Biochemist: How does a nanobody grip a run of four acidic residues flanked by arginines? That is the site on translation initiation factor 1A from the Asgard group.

The target sequence: MSPRRKDSSETETFRVRTPRRQDGEIFGIIIQMLGHDRVRVRCEDEEIRVGRIPGRMKKRVWMRVGDTVLVVPWAFQSDEKCDVVWRYRNNEIEWLKSRGILKMF

The starting nanobody, numbered sequentially: QVQLQESGGGLVQAGGSLRLSCAASGSIFSANRMGWYRQAPGKQRELVAAISSLGLTTYANSVKGRFTISRDNAANTVYLQMNSLKPEDTAVYYCNVKRINSSGERYQYWGQGTQVTVSS

Structural biologist: It has to accommodate carboxylates that give up their water reluctantly: the target's Glu44 and Asp45 in a loop, and Glu46 and Glu47 on a strand, between Arg42 and Arg49. The starting design meets them with all three CDRs. Every structure here is a model, and every statement about binding is a prediction from it, not a measurement.

Biochemist: What does Arg33Asp + Leu56Arg do, in CDR1 and CDR2?

Structural biologist: Predicted affinity is far lower, with no reliable pose. Binder Arg33 forms salt bridges with target Asp45, Glu47 and Asp79, while binder Leu56 rests on Glu44 and Asp45. An aspartate would plausibly be repelled there, though either mutation could contribute.

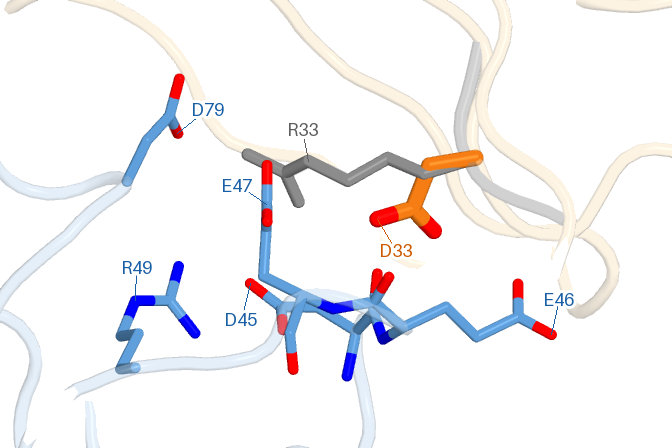
Arg33Asp, overlaid on the earlier pose near target Asp45, Glu47 and Asp79, with the old side chain gray, the new orange and target residues blue. These views use one predicted model apiece and draw its polar contacts as dashes; the text goes by what most predictions agree on, which may be fewer bonds.

Biochemist: And Leu56Val?

Structural biologist: It is predicted to destabilize the complex severely, and the model finds no convincing placement. Valine is shorter and branches earlier, so it may not reach the target's Glu44 and Asp45.

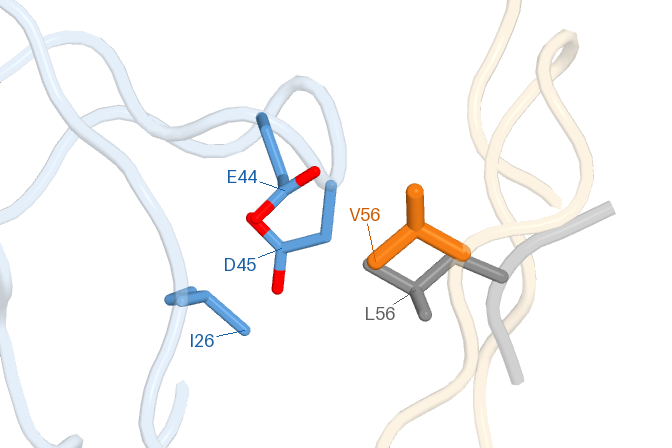
Leu56Val beside target Ile26, Glu44 and Asp45.

Biochemist: What about Arg33Pro?

Structural biologist: Predicted binding is much weaker, with an uncertain pose. Proline can supply neither the salt bridges nor arginine's hydrogen bond to the target's Asp45 backbone, and it may distort CDR1.

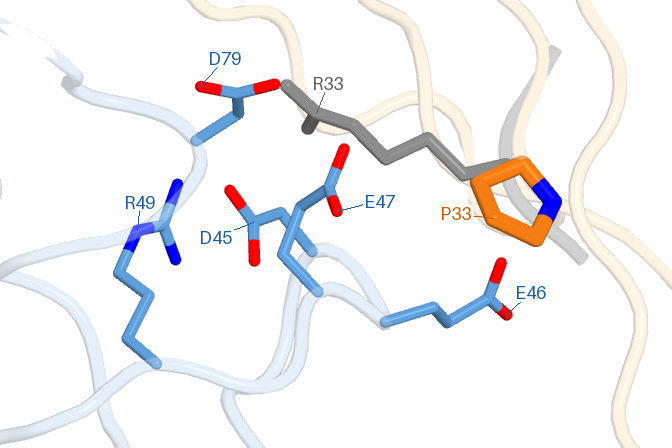
Arg33Pro near target Asp45, Glu46, Glu47 and Asp79.

Biochemist: Ser52Ala removes a hydroxyl from CDR2. What follows?

Structural biologist: Predicted affinity is lower. Alanine still lies against target Asp45 and Glu46, and binder Arg106 gains contact with target Ile48, so the contacts don't explain the drop.

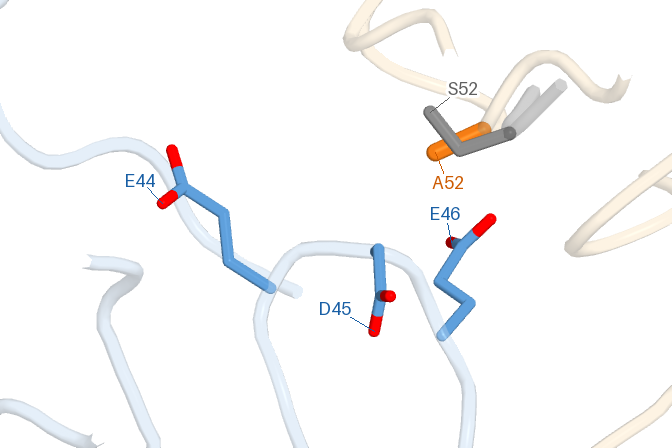
Ser52Ala next to target Glu44, Asp45 and Glu46.

Biochemist: How does Leu54Lys + Asn101Tyr fare, in CDR2 and CDR3?

Structural biologist: Predicted binding is stronger, making this the best design so far. Binder Leu54 only grazes target Met104, whereas lysine hydrogen-bonds to its backbone. Position 101 just brushes target Arg42 either way, and binder Asn32 loses its hydrogen bond to target Glu46. The lysine's bond may help, but the mutations aren't separated.

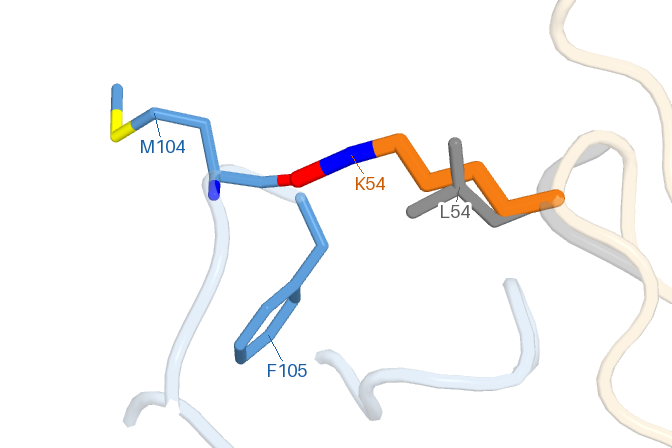
Leu54Lys with target Met104 and Phe105.

Biochemist: On that background, Ser52Lys + Ile100Leu?

Structural biologist: The pair is predicted to destabilize the complex greatly, leaving no trustworthy pose. Binder Ile100 sits against target Arg42, Glu46 and Ile48, and Ser52 against Asp45 and Glu46. Leucine's different branching or lysine's length could spoil the fit.

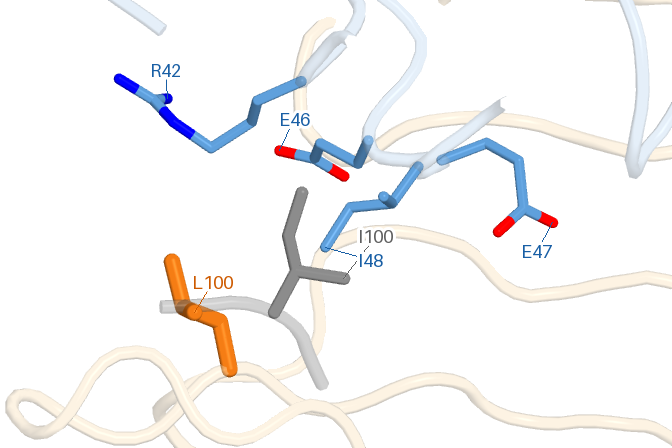
Ile100Leu, superimposed on the earlier pose, among target Arg42, Glu46, Glu47 and Ile48.

Biochemist: And Ser53Gln + Ser102Asn, also in CDR2 and CDR3?

Structural biologist: Predicted affinity is much lower, and the docking is unresolved. Binder Ser53 hydrogen-bonds to target Glu46 through both backbone and side chain, while Ser102 hardly meets target Arg42. I suspect the longer glutamine, without being able to isolate it.

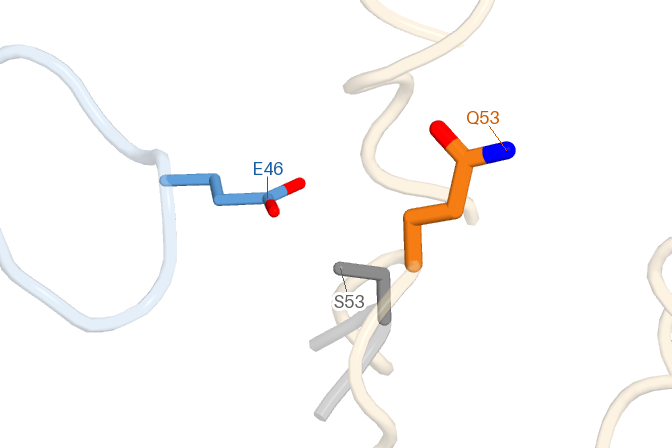
Ser53Gln facing target Glu46.

Biochemist: Arg33Lys keeps the charge. What happens?

Structural biologist: Predicted binding is far weaker. Lysine retains the salt bridges to target Asp45 and Glu47 and the backbone hydrogen bond, losing only some packing on Asp45. That hardly accounts for the drop; perhaps arginine's broad, flat guanidinium fits the carboxylates better.

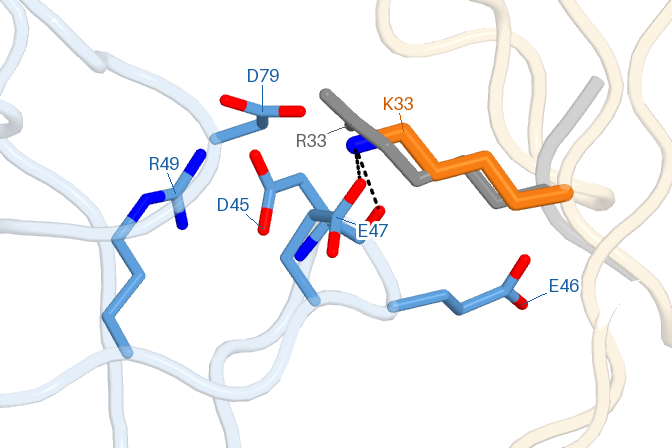
Arg33Lys near target Asp45, Glu46, Glu47 and Arg49.

Biochemist: What does Ser53Ile do?

Structural biologist: It is predicted to destabilize the complex sharply, with no dependable pose. Isoleucine replaces the hydroxyl that bonds to target Glu46 with branched hydrocarbon, probably crowding a carboxylate it cannot satisfy.

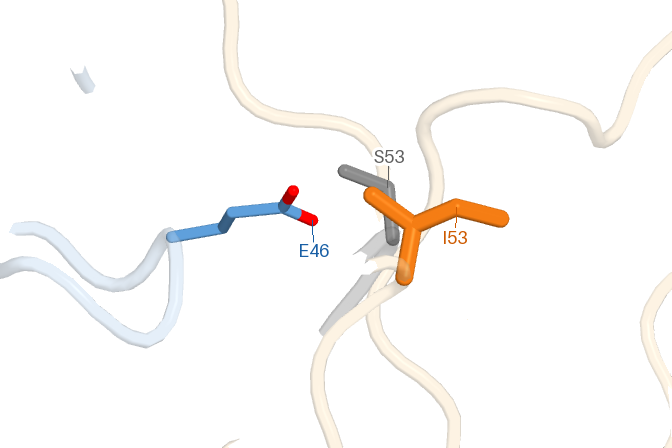
Ser53Ile alongside target Glu46.

Biochemist: How about Gly104Asn in CDR3?

Structural biologist: Predicted affinity is higher, so this becomes the best design so far. Glycine scarcely reaches target Ile31 and Ile48; asparagine packs against Ile31 and hydrogen-bonds to Arg42. Binder Arg33 also gains a backbone hydrogen bond to target Glu46. A neutral amide seems suited to this mix of hydrocarbon and charge.

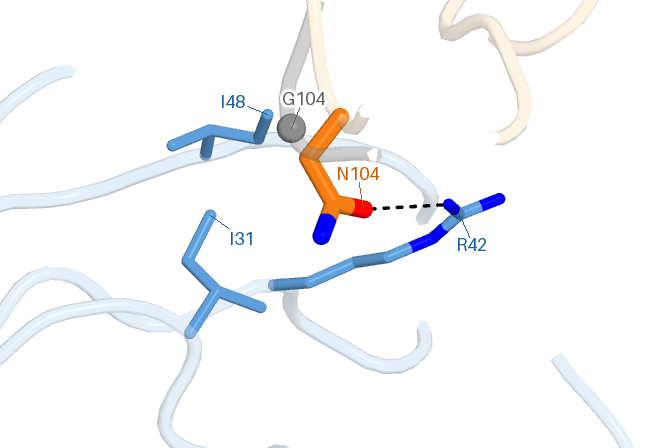
Gly104Asn with target Ile31, Arg42 and Ile48.

Biochemist: And Thr58Asn + Tyr101Ser, in CDR2 and CDR3?

Structural biologist: Together they are predicted to stabilize the complex, and both carry forward. Binder Thr58 has no lasting contact, but asparagine hydrogen-bonds to target Ser78, and framework Tyr37 now packs against target Asp79. Position 101 stays marginal, while binder Asn32's packing and Arg33's new backbone bond, both with target Glu46, disappear. The Ser78 bond is a plausible cause, though not isolated.

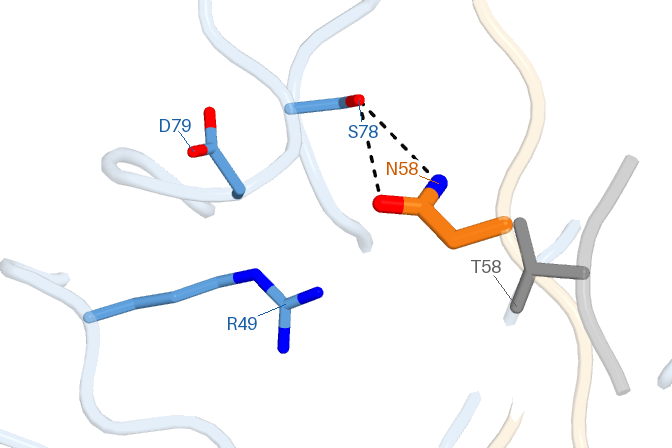
Thr58Asn near target Arg49, Ser78 and Asp79.

Biochemist: What comes of two aromatics, Ser52Tyr + Leu56Phe?

Structural biologist: Predicted binding is much weaker, and no pose is credible. Both original side chains lie against the target's acidic run and share Asp45, so the rings may overcrowd it, especially where serine sits.

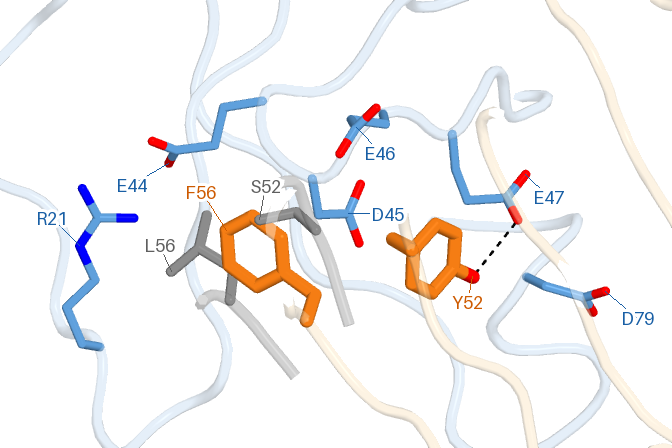
Ser52Tyr + Leu56Phe around target Arg21 and Glu44 through Glu47.

Biochemist: And Ser52Asn?

Structural biologist: Predicted affinity is far lower. Asparagine keeps serine's packing and adds hydrogen bonds to target Glu46 and the Glu44 backbone. Binder Asn32 regains Glu46, but framework Leu47 loses contact with target Asp79. The extra bonds may come at the cost of shifting the nanobody.

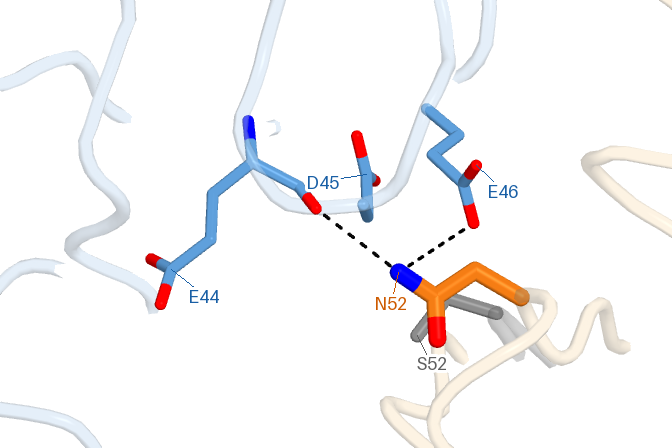
Ser52Asn against target Glu44, Asp45 and Glu46.

Biochemist: What about Ser101Tyr + Arg106Tyr in CDR3?

Structural biologist: The variant is predicted to destabilize the complex. Binder position 106 trades a salt bridge with target Glu47 for packing on Ile48, and Tyr101 makes no steady contact. Binder Arg33 also loses its salt bridge and hydrogen bond to target Asp45. Tyr101 was tolerated earlier, so position 106 is the likelier cause.

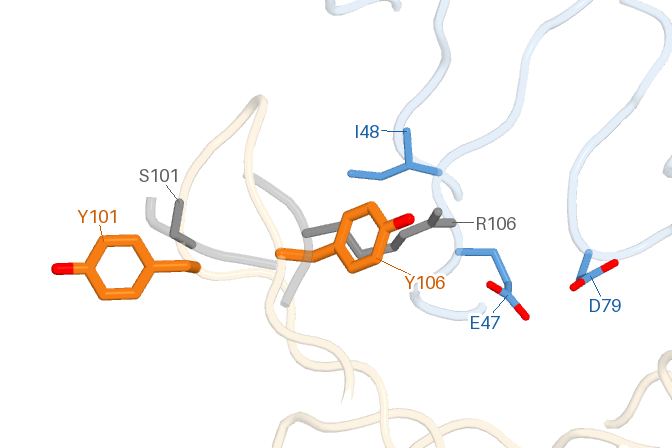
Ser101Tyr + Arg106Tyr with target Glu47, Ile48 and Asp79.

Biochemist: And Leu56Phe + Arg106Gln?

Structural biologist: Predicted affinity is essentially unchanged, so the best design so far stands. Phenylalanine keeps leucine's contacts and adds target Arg21 and Ile26. Glutamine forfeits the Glu47 salt bridge, and binder Arg33 again loses its bonds to target Asp45. Gains and losses may cancel. Tolerating Phe56 here also points to Tyr52 as the earlier aromatic pair's problem.

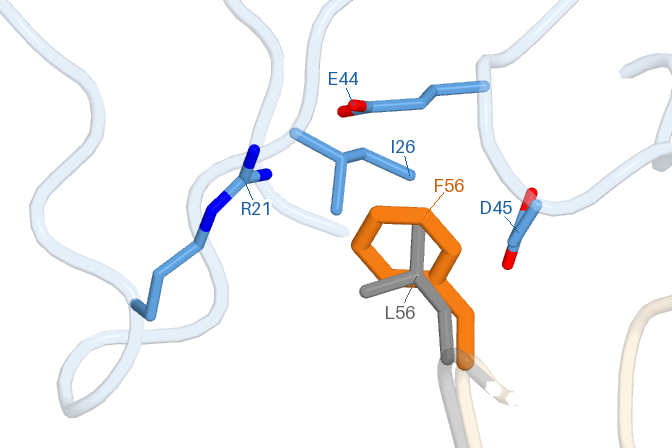
Leu56Phe among target Arg21, Ile26, Glu44 and Asp45.

Biochemist: What does Ser30Gly do in CDR1?

Structural biologist: Predicted binding stays about the same, and it isn't kept. Neither residue holds a target contact. Binder Lys54 loses its hydrogen bond to target Met104, suggesting that bond is not essential.

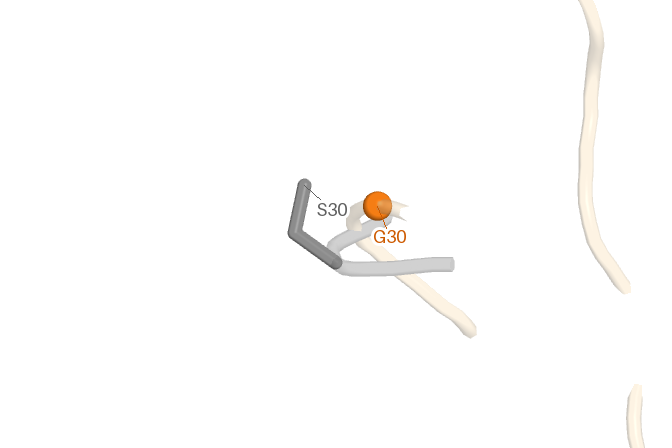
Ser30Gly, with no target residue close enough to draw.

Biochemist: How does Ala31His + Ser52His fare, in CDR1 and CDR2?

Structural biologist: It is predicted to destabilize the complex heavily. Binder position 31 only skims target Glu46 either way. His52 hydrogen-bonds to Glu46, as does binder Ile100's backbone, but Ser53 loses both its bonds to that glutamate. The ring may displace Ser53, a loss that extra packing by binder Arg33 and Leu56 apparently cannot repay.

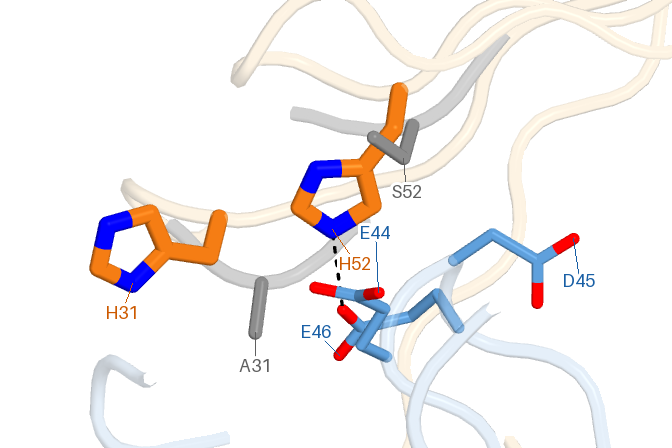
Ala31His + Ser52His near target Glu44, Asp45 and Glu46.

Biochemist: And Leu56Lys?

Structural biologist: Predicted affinity is much lower, without a settled pose. Target Glu44 and Asp45 might seem to invite a positive charge, but Arg21 and Ile26 are also nearby, and leucine's nonpolar packing probably matters more.

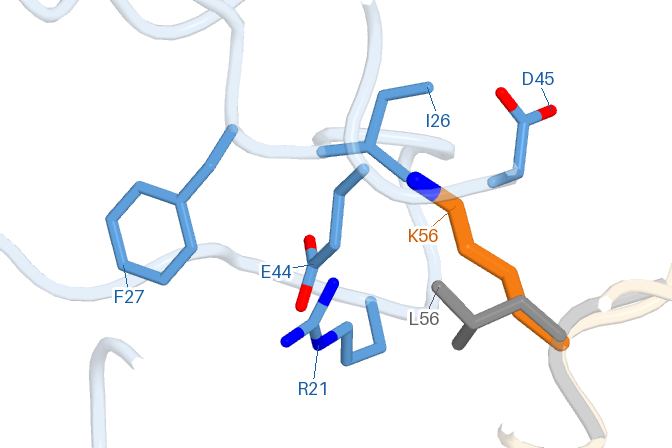
Leu56Lys, placed on the earlier pose, near target Arg21, Ile26, Glu44 and Asp45.

Biochemist: What about Leu56Trp + Asn58His?

Structural biologist: Predicted binding is far weaker. Tryptophan reaches target Arg21 and Ile26 and keeps Glu44, but gives up Asp45. Histidine preserves the hydrogen bond to target Ser78 and packs there too. Either ring may be too bulky; the contacts don't say which.

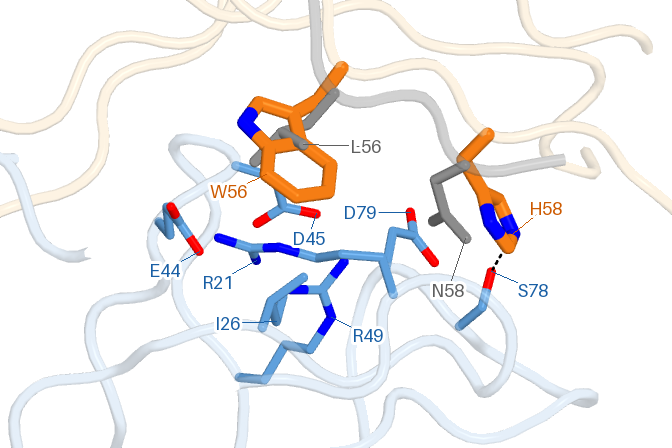
Leu56Trp + Asn58His with target Arg21, Ile26, Glu44, Asp45 and Ser78.

Biochemist: Which design comes out best overall?

Structural biologist: The one carrying Leu54Lys + Thr58Asn + Asn101Ser + Gly104Asn. Its interface is confidently modelled, and its predicted affinity is far higher than the starting design's.

Its sequence: QVQLQESGGGLVQAGGSLRLSCAASGSIFSANRMGWYRQAPGKQRELVAAISSKGLTNYANSVKGRFTISRDNAANTVYLQMNSLKPEDTAVYYCNVKRISSSNERYQYWGQGTQVTVSS

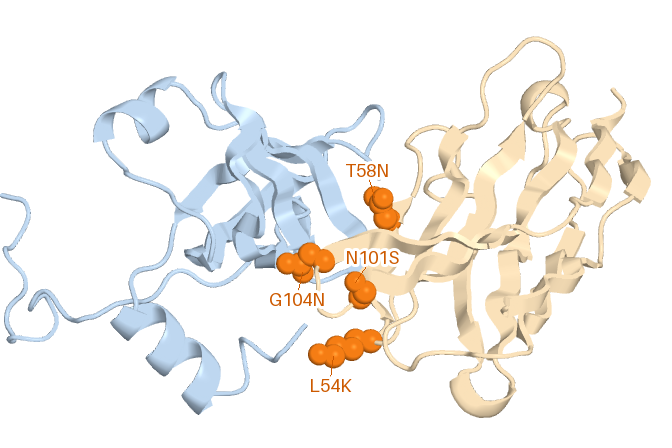
The final complex, target pale blue and binder pale orange, with side chains that differ from the start as orange spheres.

Biochemist: So what does this target want from a binder?

Structural biologist: The predictions favor a closely fitted core on the acidic run. Binder Arg33 bridges target Asp45 and Glu47, and even lysine is a poor substitute. Small serines at binder positions 52 and 53 meet target Glu46. Binder position 56 suits leucine, or possibly phenylalanine, against target Glu44 and Asp45. Binder Lys98 and Arg106 also pair with target Glu47, and Ile100 packs along that strand, though none was changed alone.

Around the core, the predictions favor added polar contacts: most clearly binder Asn104 with target Arg42, and more tentatively Asn58 with target Ser78 and Lys54 with the target's Met104 backbone. Framework Tyr37 and Leu47 support target Asp79. Avoid replacing binder Arg33, enlarging either core serine, or putting valine or a positive charge at 56. Extra hydrogen bonds and opposite charges seem to help only where the shape fits.